Engineer: The target is diphosphoinositol-polyphosphate diphosphatase: MMKLKSNQTRTYDGDGYKKRAACLCFRSESEEEVLLVSSSRHPDRWIVPGGGMEPEEEPSVAAVREVCEEAGVKGTLGRLVGIFENQERKHRTYVYVLIVTEVLEDWEDSVNIGNLGNRARSCLKKKKKKAR

The starting binder is: PKTIYVSYSELLRAAKEEFEKNPGAKEVTVTQSLRVRNLDDDDDEEVVDVDATATYERGEDGGLLPFTLRRRRN

Predicted structure:
Amino acid sequence: MMKLKSNQTRTYDGDGYKKRAACLCFRSESEEEVLLVSSSRHPDRWIVPGGGMEPEEEPSVAAVREVCEEAGVKGTLGRLVGIFENQERKHRTYVYVLIVTEVLEDWEDSVNIGNLGNRARSCLKKKKKKAR
Amino acid sequence: PKTIYVSYSELLRAAKEEFEKNPGAKEVTVTQSLRVRNLDDDDDEEVVDVDATATYERGEDGGLLPFTLRRRRN
């Protein structure tokens, strides 16, 4: 029996809200342009990249990991913007500033492994595009 | 995944205006025309105007966050 994907390791606050982290990923230090992402499942939606925190993971670490997984970018982590609750969906998100310095490409590694949820590994591929 | 850049000041301005109309709200939705830069191609000079519906949330300390931007179809 295989565990569910990485989503099985979700974490929650004492009031039952799912713990999440995300970044406002800015194109430059001027913070004039913010990066949003979409997926093929919802091509008409762009969202702030982020996702669930893993057990014992610091929020800032989760934010960087999730941004790498969801948007394929890395950068310099900045201030905590705030903590945002969504009462309808019952999650609480720590949101940080990140100034983008690298744009990574999703590469054959994610396809060859054939497993999703391992986007952090895909983000470690070294073929990158210029950050803009 | 497809990525875009959007003017943050335009997003924040629209959100602040809408939250001022609804002081107790924790979430607002605004439809607006936004300039969007598409990053999936190598041509990062492509900036287009899109009509989009954006949903914003208010944080615990009053900060504003655009969580979802939905492009209007056709």

All structures and binding effects here come from computation and have not been measured.

What does E57Q/G63A/L64I do?

Analyst: It is a predicted gain and becomes the template, the design that further swaps build on. In binder strand 4, alanine adds a methyl group against the target's hydrophobic V81 and F84, where glycine only grazed F84. Position 64 stays peripheral, and position 57 in strand 3 moves its hydrogen bond from target N86 to the E85 backbone. The added packing may help, but no swap is isolated.

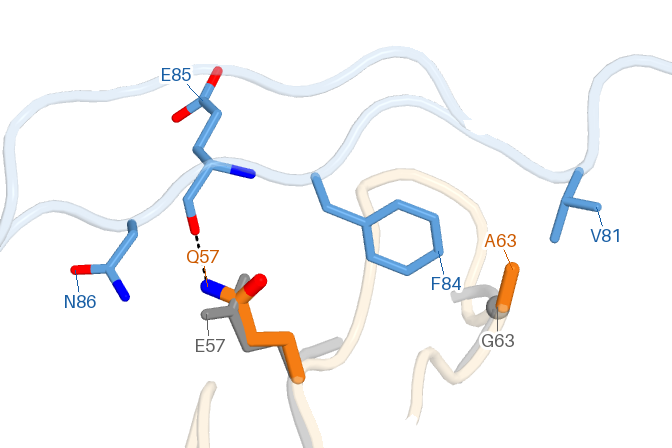
E57Q/G63A beside target V81, F84, E85 and N86, with old side chains gray, new ones orange and target residues blue. Dashes in these pictures mark polar contacts in a single prediction; only those that persist from model to model count as bonds in the text.

Engineer: What about I4T/Y8F?

Analyst: The design is far less likely to bind, by the model, and has no reliable placement. In the template, strand 1's I4 lies against target L36 and W46, and helix 1's Y8 against target L24, F26 and V34. Threonine is smaller and more polar, and phenylalanine lacks the hydroxyl; either could matter.

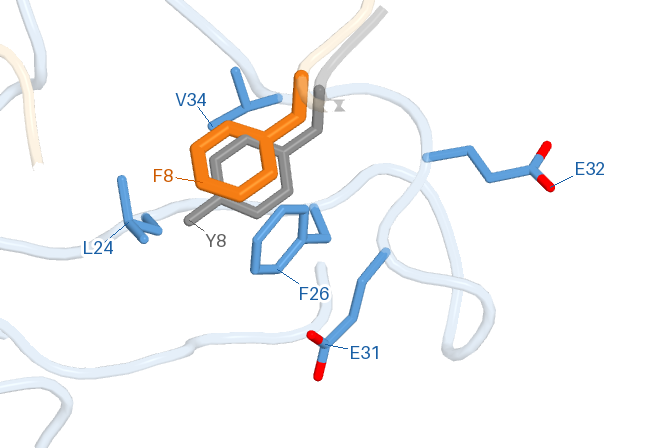
Y8F with target L24, F26 and V34.

Engineer: And D41S/P66I?

Analyst: This is predicted to stabilize the complex and becomes the template. Strand 4's proline only skimmed target L24 and V48, whereas isoleucine rests against target L36 and generally suits strands better. Loop position 41 has no lasting contact either way. Binder L39 and T68 gain contacts with target W46 and I47, respectively, though binder Q57 loses its hydrogen bond.

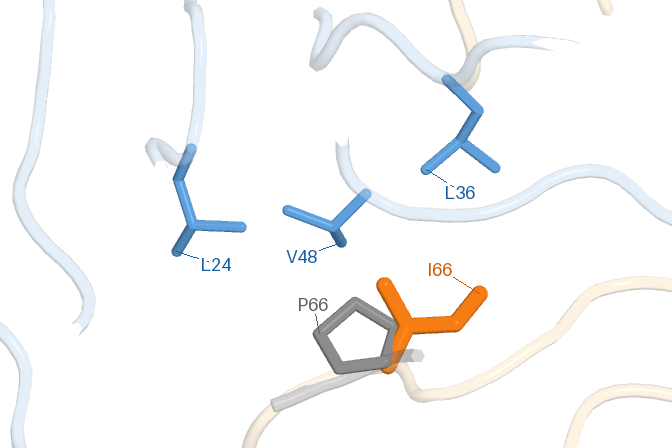
P66I with target L24, L36 and V48.

Engineer: How does V6M/L11K/R71N fare?

Analyst: It is a large predicted loss. Methionine keeps strand 1's backbone bond to target V34 and adds contact with V34 and L36. Helix position 11 loses its faint touch on target V34, while position 71 stays marginal. Binder T3, L39 and A63 lose contacts, perhaps reflecting a disturbed fit.

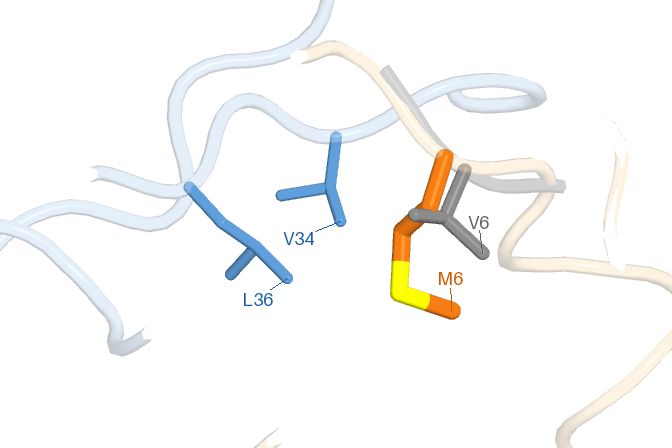
V6M with target V34 and L36.

Engineer: What happens with D61M/L65M?

Analyst: The modelled interaction gets weaker. Strand 4's L65 sits against target L24, F84 and V95, and methionine misses L24, suggesting that branched leucine fits this patch better. In the binder's loop, M61 finds no stable partner.

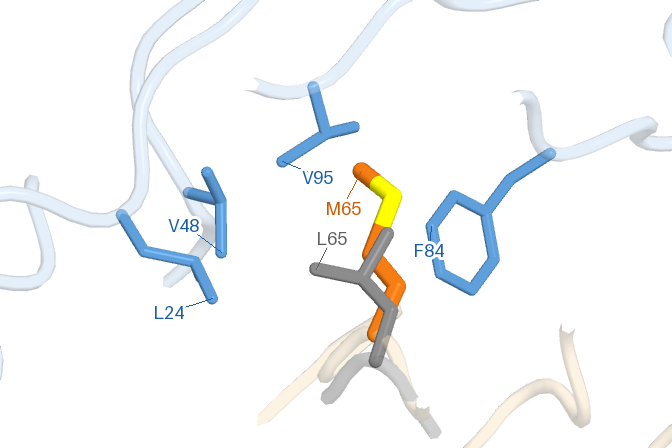
L65M with target L24, F84 and V95.

Engineer: And V6I/R37K/E60D?

Analyst: That is predicted to be strongly damaging. In strand 2, lysine keeps the salt bridge to target E33 but loses arginine's packing against target R27, while staying near its positive charge. Binder I6 gains contact with target L36, and loop residue D60 has no stable partner. A larger residue at 6 again accompanies a loss, without being isolated.

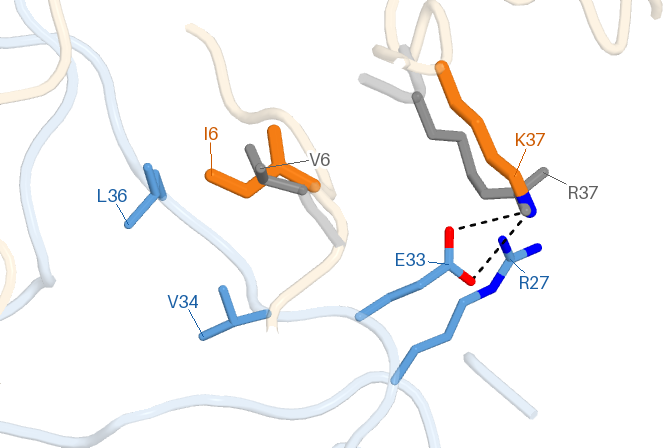
V6I/R37K with target R27, E33, V34 and L36.

Engineer: What does Y8V/S9K do?

Analyst: The modelled interaction gets much weaker. Valine keeps the backbone bond to target E32 and touches F26, E32, E33 and V34, but no longer reaches L24. The ring's reach may matter, although lysine arrives too, only brushing target E32 as serine did.

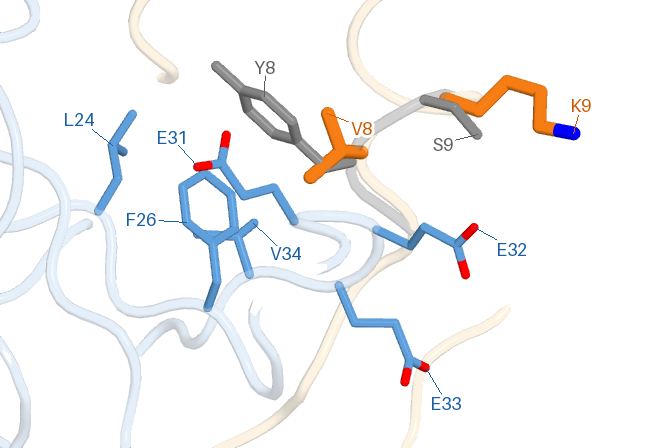
Y8V/S9K with target L24, F26, E32 and V34.

Engineer: How about S7P/K16R/T31D?

Analyst: It is predicted to be advantageous and becomes the template. The swapped residues' contacts don't explain why: position 7 still grazes target E32, and 16 and 31 make no lasting contact. Elsewhere, binder P1 and V50 engage target W46 as binder L39 leaves it, and binder V6 meets target L36. Proline might stiffen the end of strand 1.

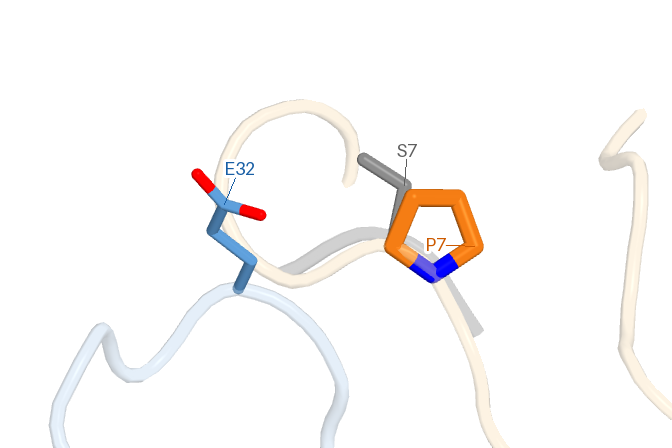
S7P beside target E32.

Engineer: And P7A/E45W/D61H?

Analyst: This is predicted to destabilize the complex greatly. The new loop rings find partners, W45 at target E33 and H61 at target G82 and I83, but the binder shifts. Its Y8 trades the backbone bond with target E32 for other nearby contacts, and its Y5 leaves target V34. The additions may come at the cost of strand alignment.

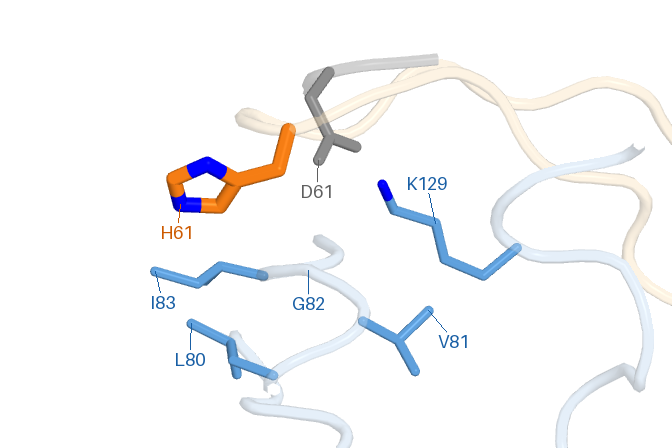
D61H with target V81, G82 and I83.

Engineer: What comes of Q57M/E60L?

Analyst: It is predicted to be tolerated, with no clear change, so the template stays. Methionine leans on target N86, while leucine contacts target I83 and E85 and forms a backbone bond with I83. Both positions were marginal before, so extra contact need not bring a gain.

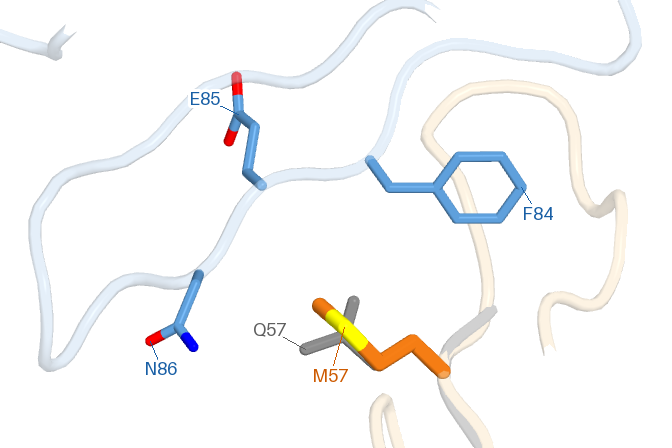
Q57M with target F84, E85 and N86.

Engineer: What about V50A/R58D/I66F?

Analyst: Binding is less likely, by the model. Alanine in strand 3 loses valine's contact with target W46, plausibly because it is too short. Aspartate gives up a faint touch on target F84, and phenylalanine only skims target V48. Binder P1, I4 and A63 also lose contacts, though L39 gains some.

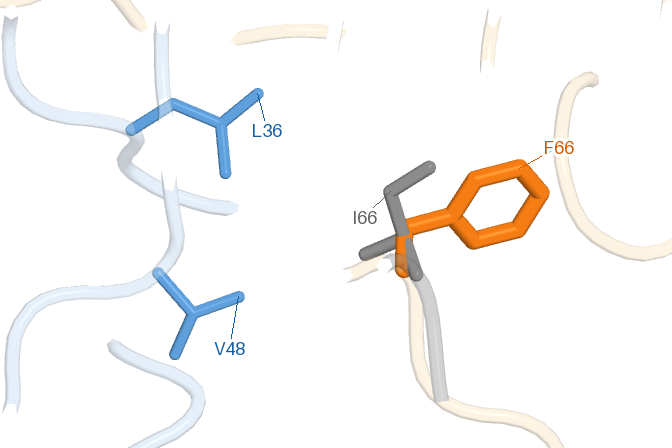
I66F with target L36 and V48.

Engineer: And K2L/T3L/L65R?

Analyst: The modelled interaction is about unchanged, and the template stays. Position 2 keeps its backbone pairing with target S38, and L3 extends beyond target L35 to V37, A71 and R119. Arginine at 65 retains target F84 but loses L24 and V95, while binder E60 gains a salt bridge to target R92. Gains and losses may cancel.

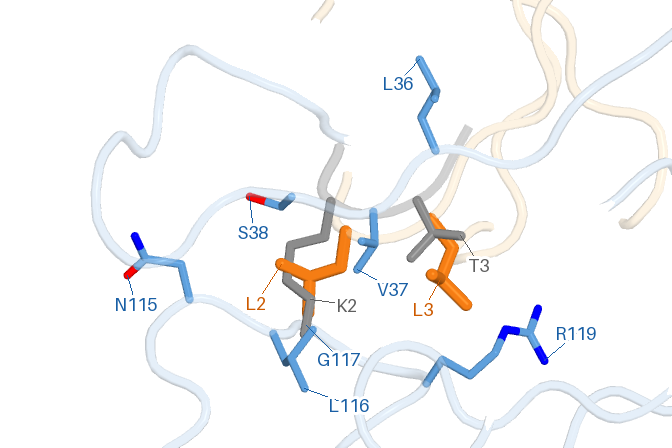
K2L/T3L with target V37, S38 and R119.

Engineer: How does R37N/V50M/R71Y fare?

Analyst: The predicted loss is large. Neutral asparagine gives up the salt bridge to target E33 and most contact with R27. Methionine hardly reaches target W46, and strand 4's Y71 loses that ring while keeping its backbone bond to target D44. Either region could account for it.

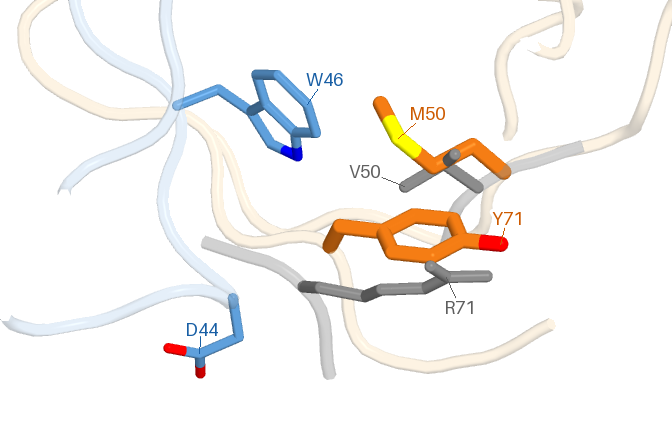
R71Y/V50M with target D44 and W46.

Engineer: What does E17K/I64L do?

Analyst: It is predicted to be neutral and is not carried forward. The helix charge reversal has no stable target partner, and either side chain at 64 only grazes target F84.

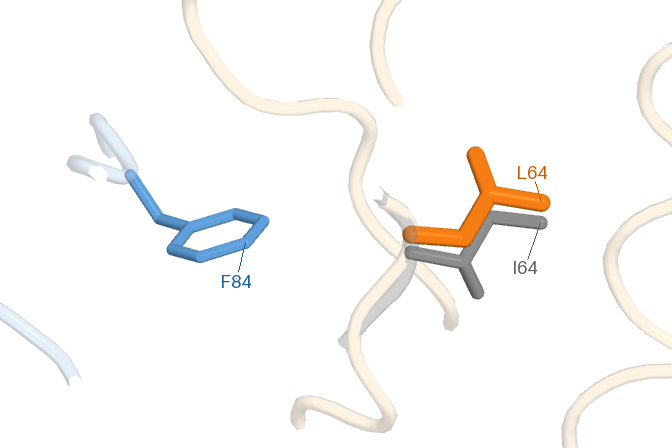
I64L beside target F84.

Engineer: And Y5E/D61L/I64L?

Analyst: That is predicted to be damaging. Strand 1's Y5 spans target R27, E33, V34 and L35. Glutamate forms a salt bridge with R27, but sits near negative E33 and loses the hydrophobic V34 and L35, probably a poor trade. Binder L61 and L64 make little or no contact.

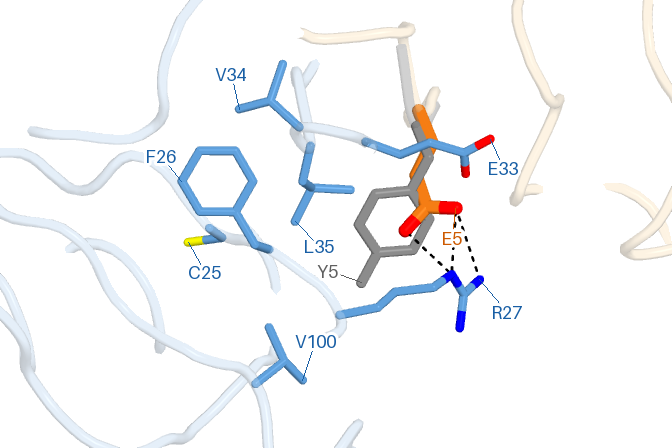
Y5E with target R27, E33, V34 and L35.

Engineer: What about Y5D/R37H/L39W?

Analyst: The modelled interaction weakens. Aspartate makes the same trade as glutamate, and histidine loses the salt bridge to target E33. The loop tryptophan spreads over target R27, L35 and V100, where leucine only brushed L35, but apparently cannot compensate.

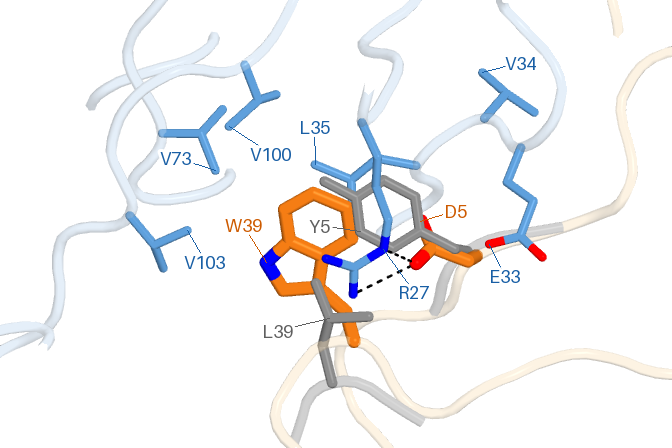
Y5D/L39W with target R27, E33, L35 and V100.

Engineer: How about P7R/L65I?

Analyst: It is predicted to destabilize the complex. Isoleucine keeps target L24 and F84 but misses V95, again hinting that shape matters at 65. Arginine only skims target E32 and E33, and binder V6 loses target L36, so removing proline may contribute.

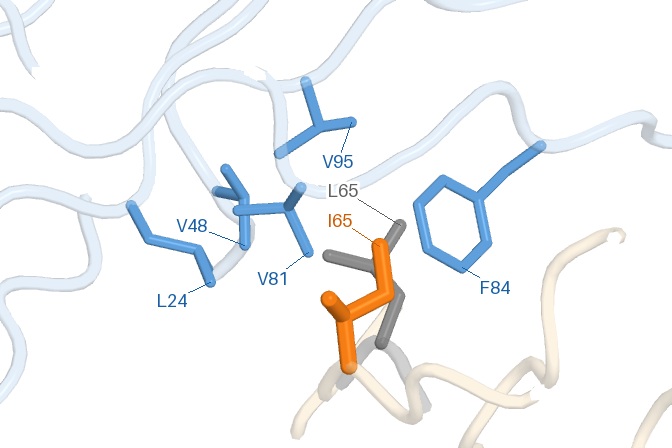
L65I with target L24, F84 and V95.

Engineer: And E45L/L69G?

Analyst: By the model, it is much less likely to bind. Glycine keeps strand 4's backbone bond to target W46 but has no side chain to cover L36 and W46. That is the likelier cause, since binder position 45 has no lasting contact before or after.

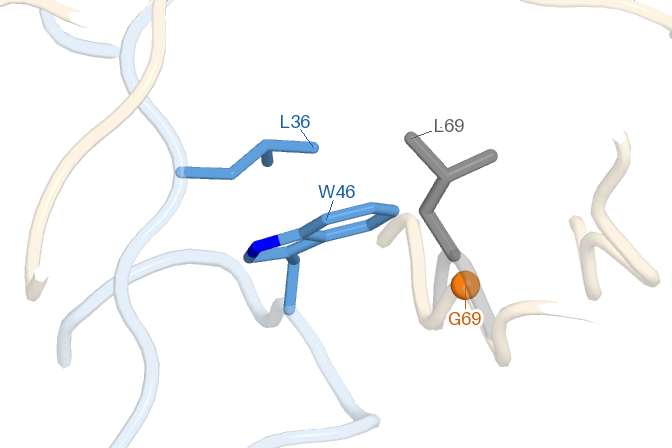
L69G with target L36 and W46.

Engineer: What happens with D44E/F67A?

Analyst: It is predicted to be tolerated, with no real change, so the template stays. Alanine in strand 4 loses the ring's contact with target R89, which suggests that contact is dispensable. The loop glutamate only grazes target R132.

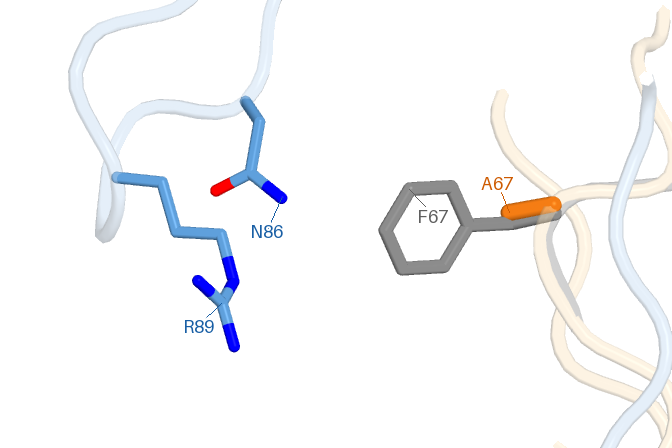
F67A with target N86 and R89.

Engineer: Which design is best overall?

Analyst: The template carrying S7P/K16R/T31D/D41S/E57Q/G63A/L64I/P66I. By the model, it is far more likely to bind than the start, and its interface is predicted with confidence.

Its sequence is: PKTIYVPYSELLRAAREEFEKNPGAKEVTVDQSLRVRNLDSDDDEEVVDVDATATYQRGEDGAILIFTLRRRRN

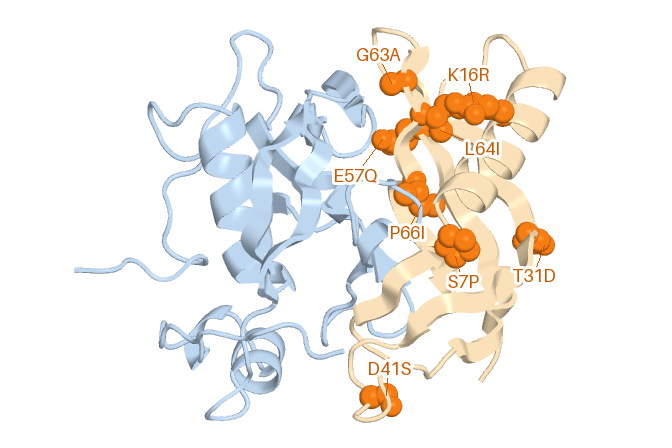
The whole final complex, with the target pale blue, the binder pale orange and side chains that differ from the start as orange spheres.

Engineer: So what does this target want from a binder?

Analyst: The predictions favor backbone pairing reinforced by well-fitted hydrophobic side chains. Binder positions 2, 4, 6 and 8 pair with target S38, L36, V34 and E32, while 69 and 71 pair with target W46 and D44. Around target L36 and W46, they favor aliphatic binder residues: I4, V6, V50 and L69. They also favor tyrosines at 5 and 8 with proline between them, arginine at 37 against target R27 and E33, alanine at 63 against target V81, and leucine at 65 across target L24, F84 and V95.

Because the swaps come in groups, these preferences are inferences. The predictions argue against acids at binder position 5, extra bulk at 6, smaller side chains at 4, 8, 50 or 69, replacing R37, and adding loop contacts at the expense of the strand pairing.